User: The target is a fibronectin type-II domain-containing protein from Artiodactyla: EGKCFFPFRYRDGIFYDCVQFKVKHKWCSLNETYEGYWKYCSEEDFAKCVFPFWYRRLIYWECTEDGDSFGKAWCSLTRNYNKDRIWKYCD
The starting binder is an antibody Fv: VH: QVQLVQSGAEVKKPGASVKVSCKASGYTFTSYDIHWVRQAPGQGLEWMGYIDPKSGSTKYHQNFKDRVTMTRDTSISTAYMELSRLRSDDTAVYYCARFDGDPDSDDMKDYWGQGTTVTVSS VL: DIVMSQSPSSLSASVGDRVTITCKSSQSLTLESFGKNFLAWYQQKPGKSPKLLIYWADKLQSGVPDRFSGSGSGTDFTLTISSLQPEDFATYYCQQSRRELTFGQGTKLEIK

Here is the predicted structure of the unmutated complex.
């Protein structure tokens, strides 16, 4: 039991949302630096898109493919992506 | 230093297509969207859509989505707008534009191409 | 679409006059998360591309004379030119950027 710690460090990455590495379900660290304490994510643990958000010079009210090399939809986790650079893919 | 230079005037017949180019210089082409805006003679400005040069992703205004295709060639820093099934009321000046700014910095800038006149007549 | 209505459609004025152009939007252009009004004013002369004058309703673009000013919030906005100069005879457009860009129909300012 415990709460996800965001952002958390795992291996060489910093993560702002639940991740899926080599396990069946998405999970999060319970500490700032992953040291073996973790939990599977429930609905409340996943990061939420912030709408509207500013990217380049546009206001986005929904997920967008803009700026993504793979053409996948994403959203900002803050109101100003240009400043904060924190985002997630939309599912 | 930022420049958007458009292709020259076009005369077309109804039913044809037109493809207008917009060559960007003075900045990293893939870092900013290119918008297209047109203006019929004696009329106001009408936003048509934009393209994200990095992904190729587009957003078209509903009035144009069935007839417009926006593309780009990142190797020559050029955006394109193609309008098909032309009608006489598509006669207009077509502009490309880069809109720049940040709400947290109070710094906003526009860069507009010189415009491309497209005339559709029988 | 957010509809932008300008008033008047045209006006005649003399050099030295004070003029006021209004713009009304069909939805509020204020976004509280940014503390801004997403409304701009453009000037366009014949044969030229539009030139940004005012952004966020009341901020003067660099290089624009201070005789131009903008005001308003929500749905009602005003562009004021305090003392007309010969180079100010042009068409003026308001533009919203809260959603997909839309422009007012324009106000043509002519010399009397």
């Amino acid at each position: 039991e415990g709460k996800c710690f965001f952002p958390f460090r795992y291996r060489d990455g910093i993560f702002y949302d639940c991740v899926q590495f080599k396990v069946k379900h998405k999970w999060c660290s319970l500490n700032e630096t992953y040291e073996g304490y973790w939990k599977y994510c429930s609905e409340e643990d996943f990061a939420k898109c912030v709408f509207p958000f500013w990217y380049r010079r546009l206001i986005y009210w929904e997920c967008t493919e803009d700026g993504d090399s793979f053409g996948k939809a994403w959203c900002s986790l803050t109101r100003n992506y240009n400043k904060d650079r924190i985002w997630k893919y939309c599912d | 230093q930022v420049q958007l230079v458009q292709s020259g005037a076009e005369v077309k017949k109804p039913g044809a297509s037109v493809k207008v180019s917009c060559k960007a210089s003075g900045y990293t082409f893939t870092s900013y969207d290119i918008h297209w805006v047109r203006q019929a003679p004696g009329q106001g400005l009408e936003w048509m859509g934009y393209i994200d040069p990095k992904s190729g992703s587009t957003k078209y205004h509903q009035n144009f989505k069935d007839r417009v295709t926006m593309t780009r060639d990142t190797s020559i820093s050029t955006a394109y707008m193609e309008l098909s099934r032309l009608r006489s009321d598509d006669t207009a000046v077509y502009y490309c534009a880069r809109f720049d700014g940040d709400p947290d910095s109070d710094d906003m800038k526009d860069y507009w191409g010189q415009g491309t006149t497209v005339t559709v007549s029988s | 679409d957010i509809v932008m209505s300008q008033s008047p459609s045209s006006l005649s004025a003399s050099v030295g006059d004070r003029v006021t152009i209004t713009c009304k939007s069909s939805q509020s252009l204020t976004l509280e998360s940014f503390g801004k009004n997403f409304l701009a004013w453009y000037q366009q002369k014949p044969g030229k591309s539009p030139k940004l004058l005012i952004y966020w309703a009341d901020k003067l673009q660099s290089g624009v004379p201070d005789r131009f000013s903008g005001s308003g919030s929500g749905t009602d906005f005003t562009l004021t030119i305090s003392s007309l100069q010969p180079e100010d005879f042009a068409t003026y457009y308001c533009q919203q950027s809260r959603r997909e860009l839309t422009f007012g129909q324009g106000t043509k300012l002519e010399i009397k």
Where do they meet?

Reply: The site spans target strands carrying Trp54, Leu58 and Ile59, and loops carrying Arg56, Arg57, Trp61, Asp66, Arg79 and Asn80. All contacts and binding effects here come from computed structures, with no experimental test. HC and LC mark the binder's heavy and light chains, each numbered sequentially; residues without a prefix belong to the target.

User: What does LC Phe34Trp do?

Reply: LC Phe34, in CDR-L1, rests against target Trp54, Ile59 and Arg79. With tryptophan, predicted binding is improved, and the substitution is kept. The larger ring also reaches Pro52 and Phe53, which probably outweighs the contacts its light-chain neighbours lose.

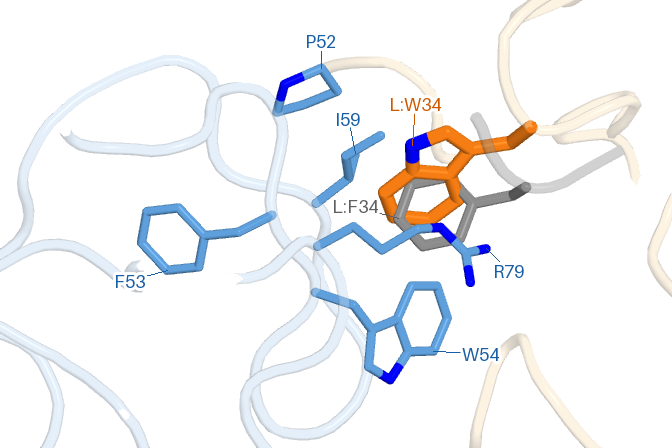
LC Phe34Trp with target Pro52, Phe53, Trp54, Ile59 and Arg79, showing the old side chain in gray, the new in orange and the target in blue. Only one of the repeated predictions is pictured each time, with dashes for its possible hydrogen bonds; the text follows the consensus of the predictions, so the two can differ.

User: And HC Asp104Asn?

Reply: HC Asp104, in CDR-H3, forms a salt bridge with Arg79 and a hydrogen bond with Asn80. This candidate scores far below the best design so far. No reliable pose emerges, but asparagine is similar in size, so the missing charge is the likely cause.

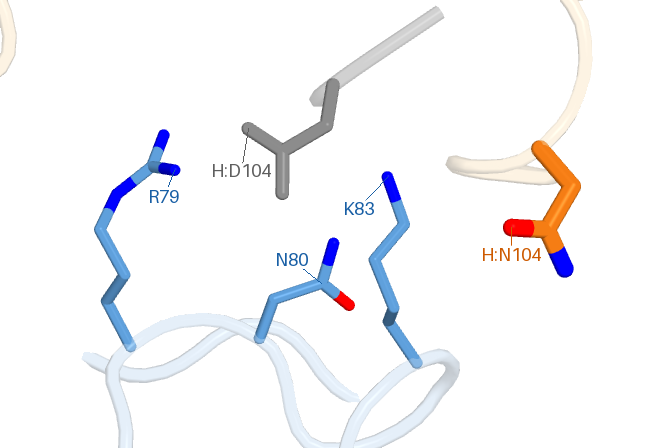
HC Asp104Asn overlaid on the earlier pose, near target Arg79, Asn80 and Lys83.

User: What about HC Asp110Gln?

Reply: HC Asp110, also in CDR-H3, pairs its charge with Arg57. Predicted affinity decreases. The binder's placement is uncertain, though glutamine's inability to form that salt bridge is a plausible reason.

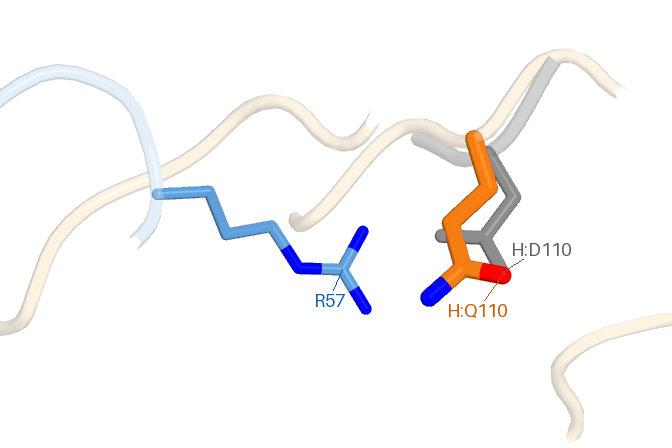
HC Asp110Gln overlaid on the earlier pose, beside target Arg57.

User: How does HC Ser31Thr + HC Asp100Ile fare?

Reply: HC Ser31 in CDR-H1 and HC Asp100 in CDR-H3 make backbone hydrogen bonds to Arg56 and Arg57, respectively. The pair is strongly disfavored by the calculation and yields no dependable pose. Branched side chains may distort these loops, but neither substitution can be singled out.

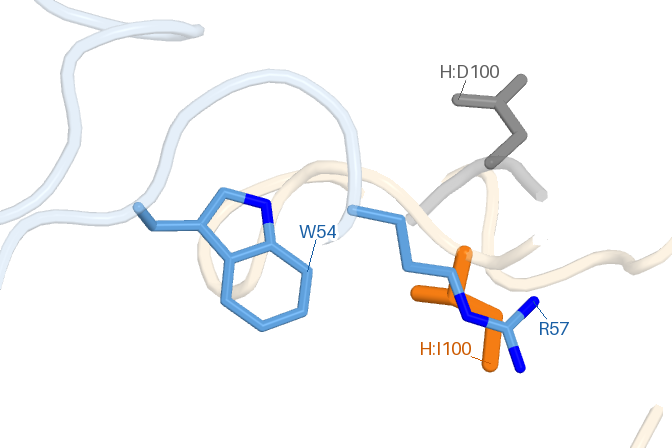
HC Asp100Ile overlaid on the earlier pose, near target Trp54 and Arg57.

User: What happens with LC Leu101Tyr?

Reply: LC Leu101, in CDR-L3, has no consistent partner on the target. Predicted binding is essentially unchanged, so leucine stays. Tyrosine hydrogen-bonds to the Arg57 backbone and lies against Leu58, while HC Met108 loses Trp54. Added contacts need not bring a net gain.

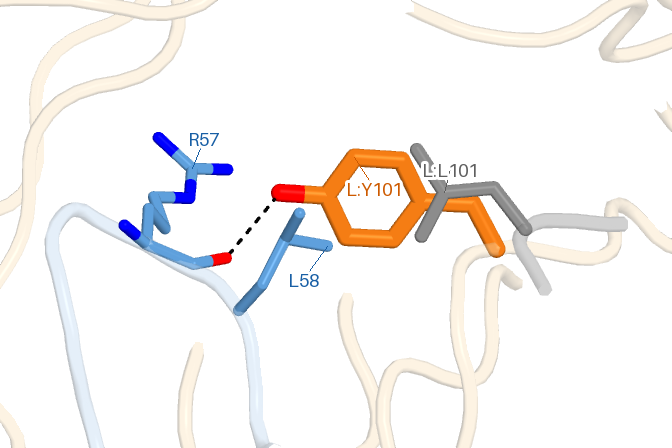
LC Leu101Tyr with target Arg57 and Leu58.

User: And HC Asp104Asn + LC Ser97Ile?

Reply: HC Asp104 holds Arg79 and Asn80, while LC Ser97 in CDR-L3 only grazes Ile59. Predicted binding is reduced. The isoleucine merely brushes Arg57 and Ile59, the asparagine has no stable contact, and HC Asp100, HC Gly101 and HC Asp102 lose hydrogen bonds. This suggests a loosened CDR-H3.

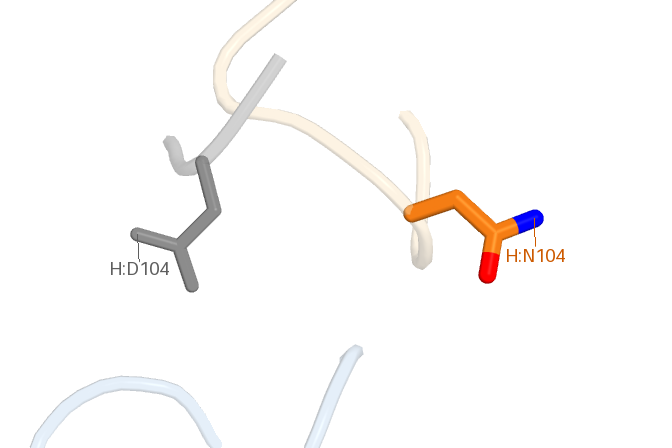
HC Asp104Asn, with the old binder overlaid on the new pose and no target residue close enough to draw.

User: What about HC Asp102Met + LC Arg99Met?

Reply: HC Asp102 hydrogen-bonds to Asn80, and LC Arg99 in CDR-L3 leans on Trp61. The candidate scores below the best design so far. Both substitutions remove a charge, but without a trustworthy pose the cause stays open.

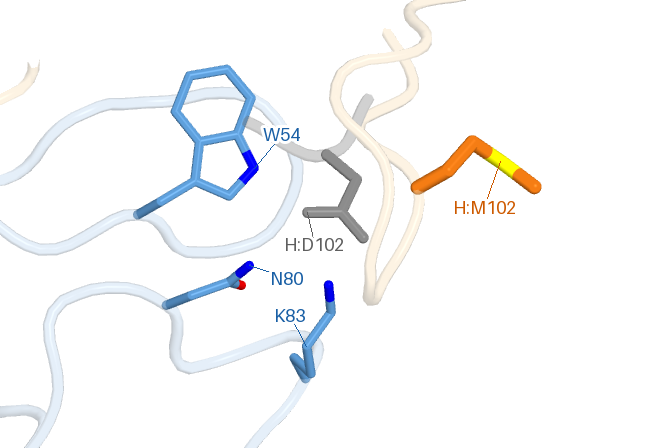
HC Asp102Met overlaid on the earlier pose, near target Trp54, Asn80 and Lys83.

User: What does HC Asp33Ser do?

Reply: HC Asp33, in CDR-H1, forms a salt bridge with Arg56 but sits near the negative Asp66. Predicted affinity increases, and the substitution is carried forward. Serine hydrogen-bonds to Arg56, probably preserving that link while easing repulsion. In CDR-H2, HC Lys54 now touches Ser69 and HC Ser55 bonds to the Glu65 backbone.

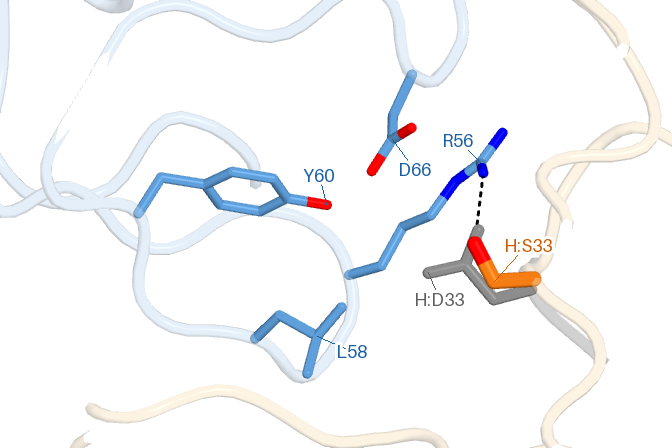
HC Asp33Ser with target Arg56, Leu58, Tyr60 and Asp66.

User: And HC Asp104Gln?

Reply: This again replaces the partner of Arg79 and Asn80. The modelled interface deteriorates sharply. Glutamine finds no lasting contact, and HC Asp100 and HC Gly101 lose their backbone hydrogen bonds. Neither neutral amide stands in for aspartate, which points to a need for its charge.

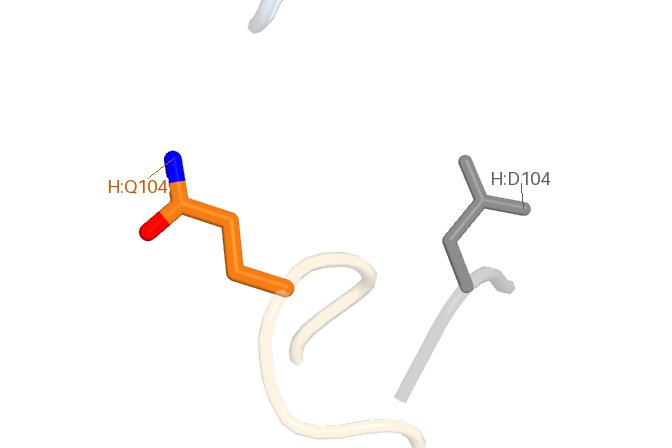
HC Asp104Gln, with the old binder overlaid on the new pose and no target residue within drawing range.

User: How about HC Asp52Tyr + HC Phe99Tyr?

Reply: HC Asp52, in CDR-H2, lies against Asp66, pairs with Arg56 and bonds to the Gly67 backbone; HC Phe99 in CDR-H3 rests on Arg57. Predicted binding is greatly reduced. The binder shifts: HC Tyr52 meets Thr64 and Glu65, HC Tyr99 only skims Arg57 and Leu58, and CDR-H1 loses its backbone bonds to Arg56. Added bulk, the lost salt bridge or both may be responsible.

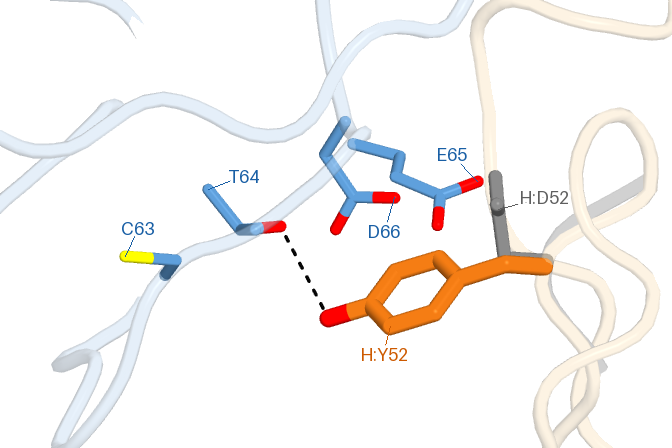
HC Asp52Tyr near target Cys63, Thr64, Glu65 and Asp66, with the old binder overlaid on the new pose.

User: What comes of HC Ser55Leu + HC Gly101Ile?

Reply: HC Ser55 bonds to the Glu65 backbone, and the backbone of HC Gly101 bonds to Trp54 and Asn82. The calculation strongly disfavors this candidate and cannot place it reliably. Leucine lacks the hydroxyl and isoleucine may crowd CDR-H3, so either could contribute.

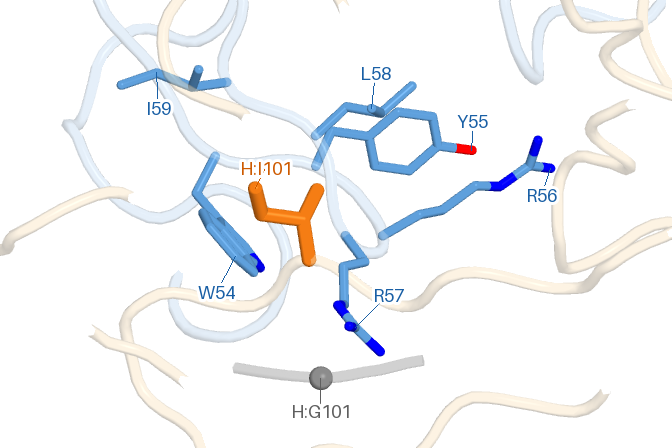
HC Gly101Ile overlaid on the earlier pose, beside target Trp54 through Ile59.

User: And HC Asp102Tyr?

Reply: HC Asp102 offers Asn80 a hydrogen bond. With tyrosine, predicted affinity decreases. The ring settles against Asn82, while HC Gly101 loses its bond there and HC Asp104 lets go of Arg79 and Asn80. Disturbing these neighbours likely costs more than the new packing returns.

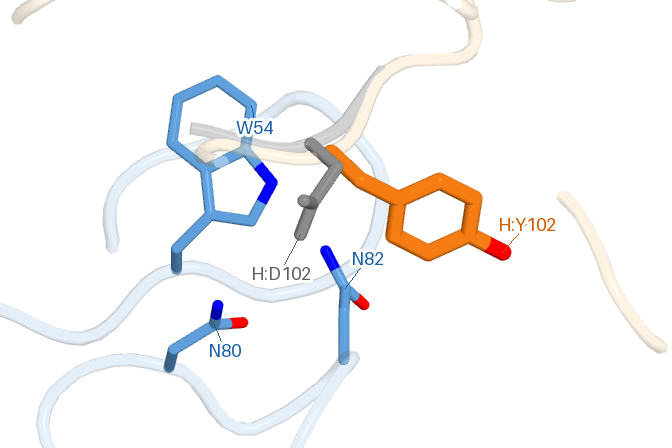
HC Asp102Tyr with target Trp54, Asn80 and Asn82.

User: What about HC Phe99Asp?

Reply: The HC Phe99 ring lies against Arg57. The modelled interface deteriorates. Aspartate touches Arg57 and Leu58 but forms no salt bridge, and heavy-chain contacts with Arg56, Asp66 and Ser69 are lost. A ring seems to suit this spot better than an opposite charge.

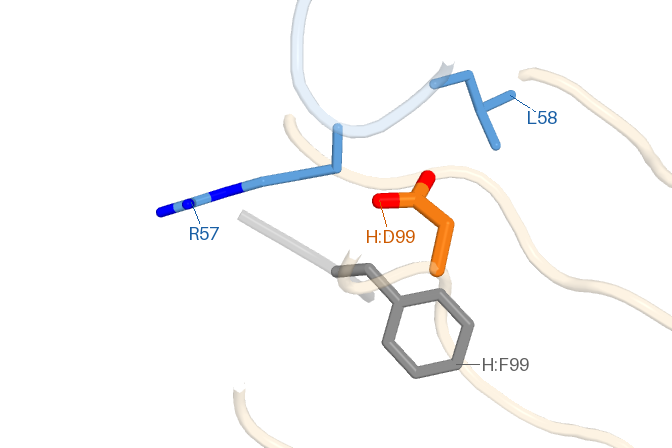
HC Phe99Asp with target Arg57 and Leu58.

User: How does LC Arg98Tyr + LC Leu101Tyr fare?

Reply: LC Arg98, in CDR-L3, meets Trp61 through packing and a backbone hydrogen bond; LC Leu101 has no regular contact. The pair scores above the best design so far, and both are kept. LC Tyr98 retains both Trp61 interactions, LC Tyr101 engages Leu58 and the Arg57 backbone, and LC Leu31 gains Pro52. LC Leu101Tyr alone is neutral in an earlier background, so the gain may reflect aromatic packing on Trp61 or the two acting together.

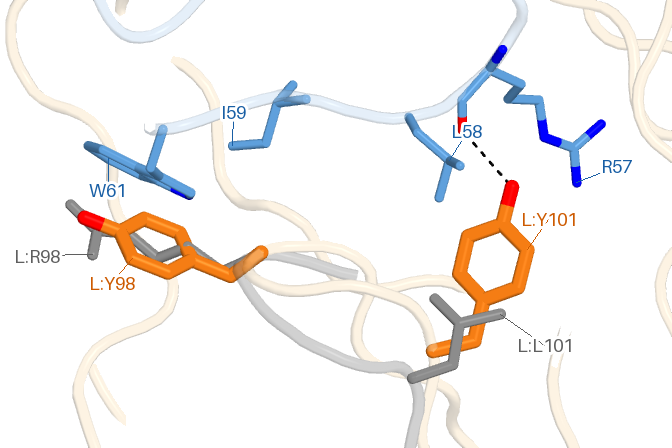
LC Arg98Tyr + LC Leu101Tyr with target Arg57, Leu58, Ile59 and Trp61.

User: And HC His35Met + LC Trp34Val?

Reply: HC His35 in CDR-H1 touches Leu58, and LC Trp34 covers Pro52, Phe53, Trp54, Ile59 and Arg79. Predicted affinity decreases steeply. Methionine makes no stable contact, valine reaches only Trp54 and Asn80, and HC Ser33 and HC Gly101 lose hydrogen bonds. Lost packing is the likely cause, though each substitution's share is unknown.

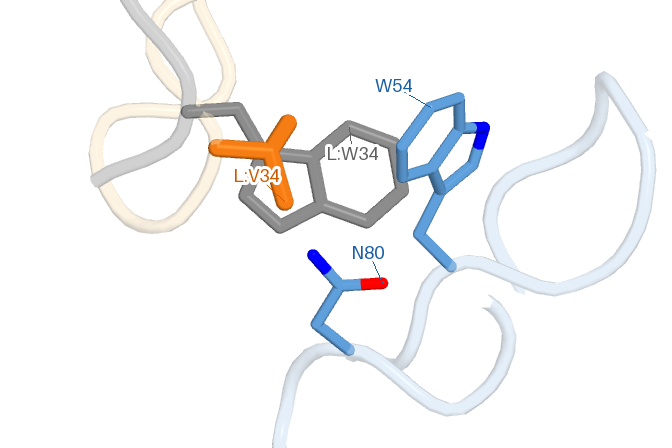
LC Trp34Val near target Trp54 and Asn80, with the old binder overlaid on the new pose.

User: Which candidate ranks highest overall?

Reply: The one carrying HC Asp33Ser + LC Phe34Trp + LC Arg98Tyr + LC Leu101Tyr: VH: QVQLVQSGAEVKKPGASVKVSCKASGYTFTSYSIHWVRQAPGQGLEWMGYIDPKSGSTKYHQNFKDRVTMTRDTSISTAYMELSRLRSDDTAVYYCARFDGDPDSDDMKDYWGQGTTVTVSS VL: DIVMSQSPSSLSASVGDRVTITCKSSQSLTLESWGKNFLAWYQQKPGKSPKLLIYWADKLQSGVPDRFSGSGSGTDFTLTISSLQPEDFATYYCQQSYREYTFGQGTKLEIK
It scores far above the start, with moderate confidence in its predicted interface.

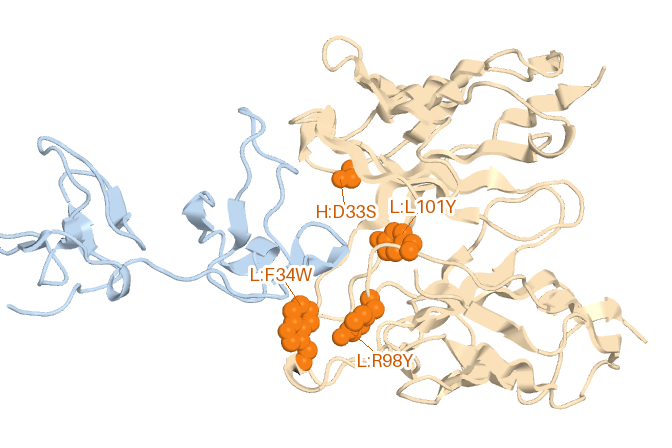
The whole final complex, with the target pale blue, the binder pale orange and side chains that differ from the start as orange spheres.

User: What does this target want from a binder?

Reply: The predictions favor aspartates facing its arginines: HC Asp104 at Arg79, HC Asp110 at Arg57 and, less certainly, HC Asp52 at Arg56. At HC position 33, near Asp66, they prefer a small, neutral hydrogen-bonding side chain. They also favor aromatic packing, with LC Trp34 over the patch around Trp54, HC Phe99 against Arg57, and LC Tyr98 and LC Tyr101 as a pair by Trp61 and Leu58. They disfavor neutralizing the CDR-H3 salt bridges and, judging partly from paired substitutions, adding bulk at HC positions 100 to 102 or shrinking LC Trp34.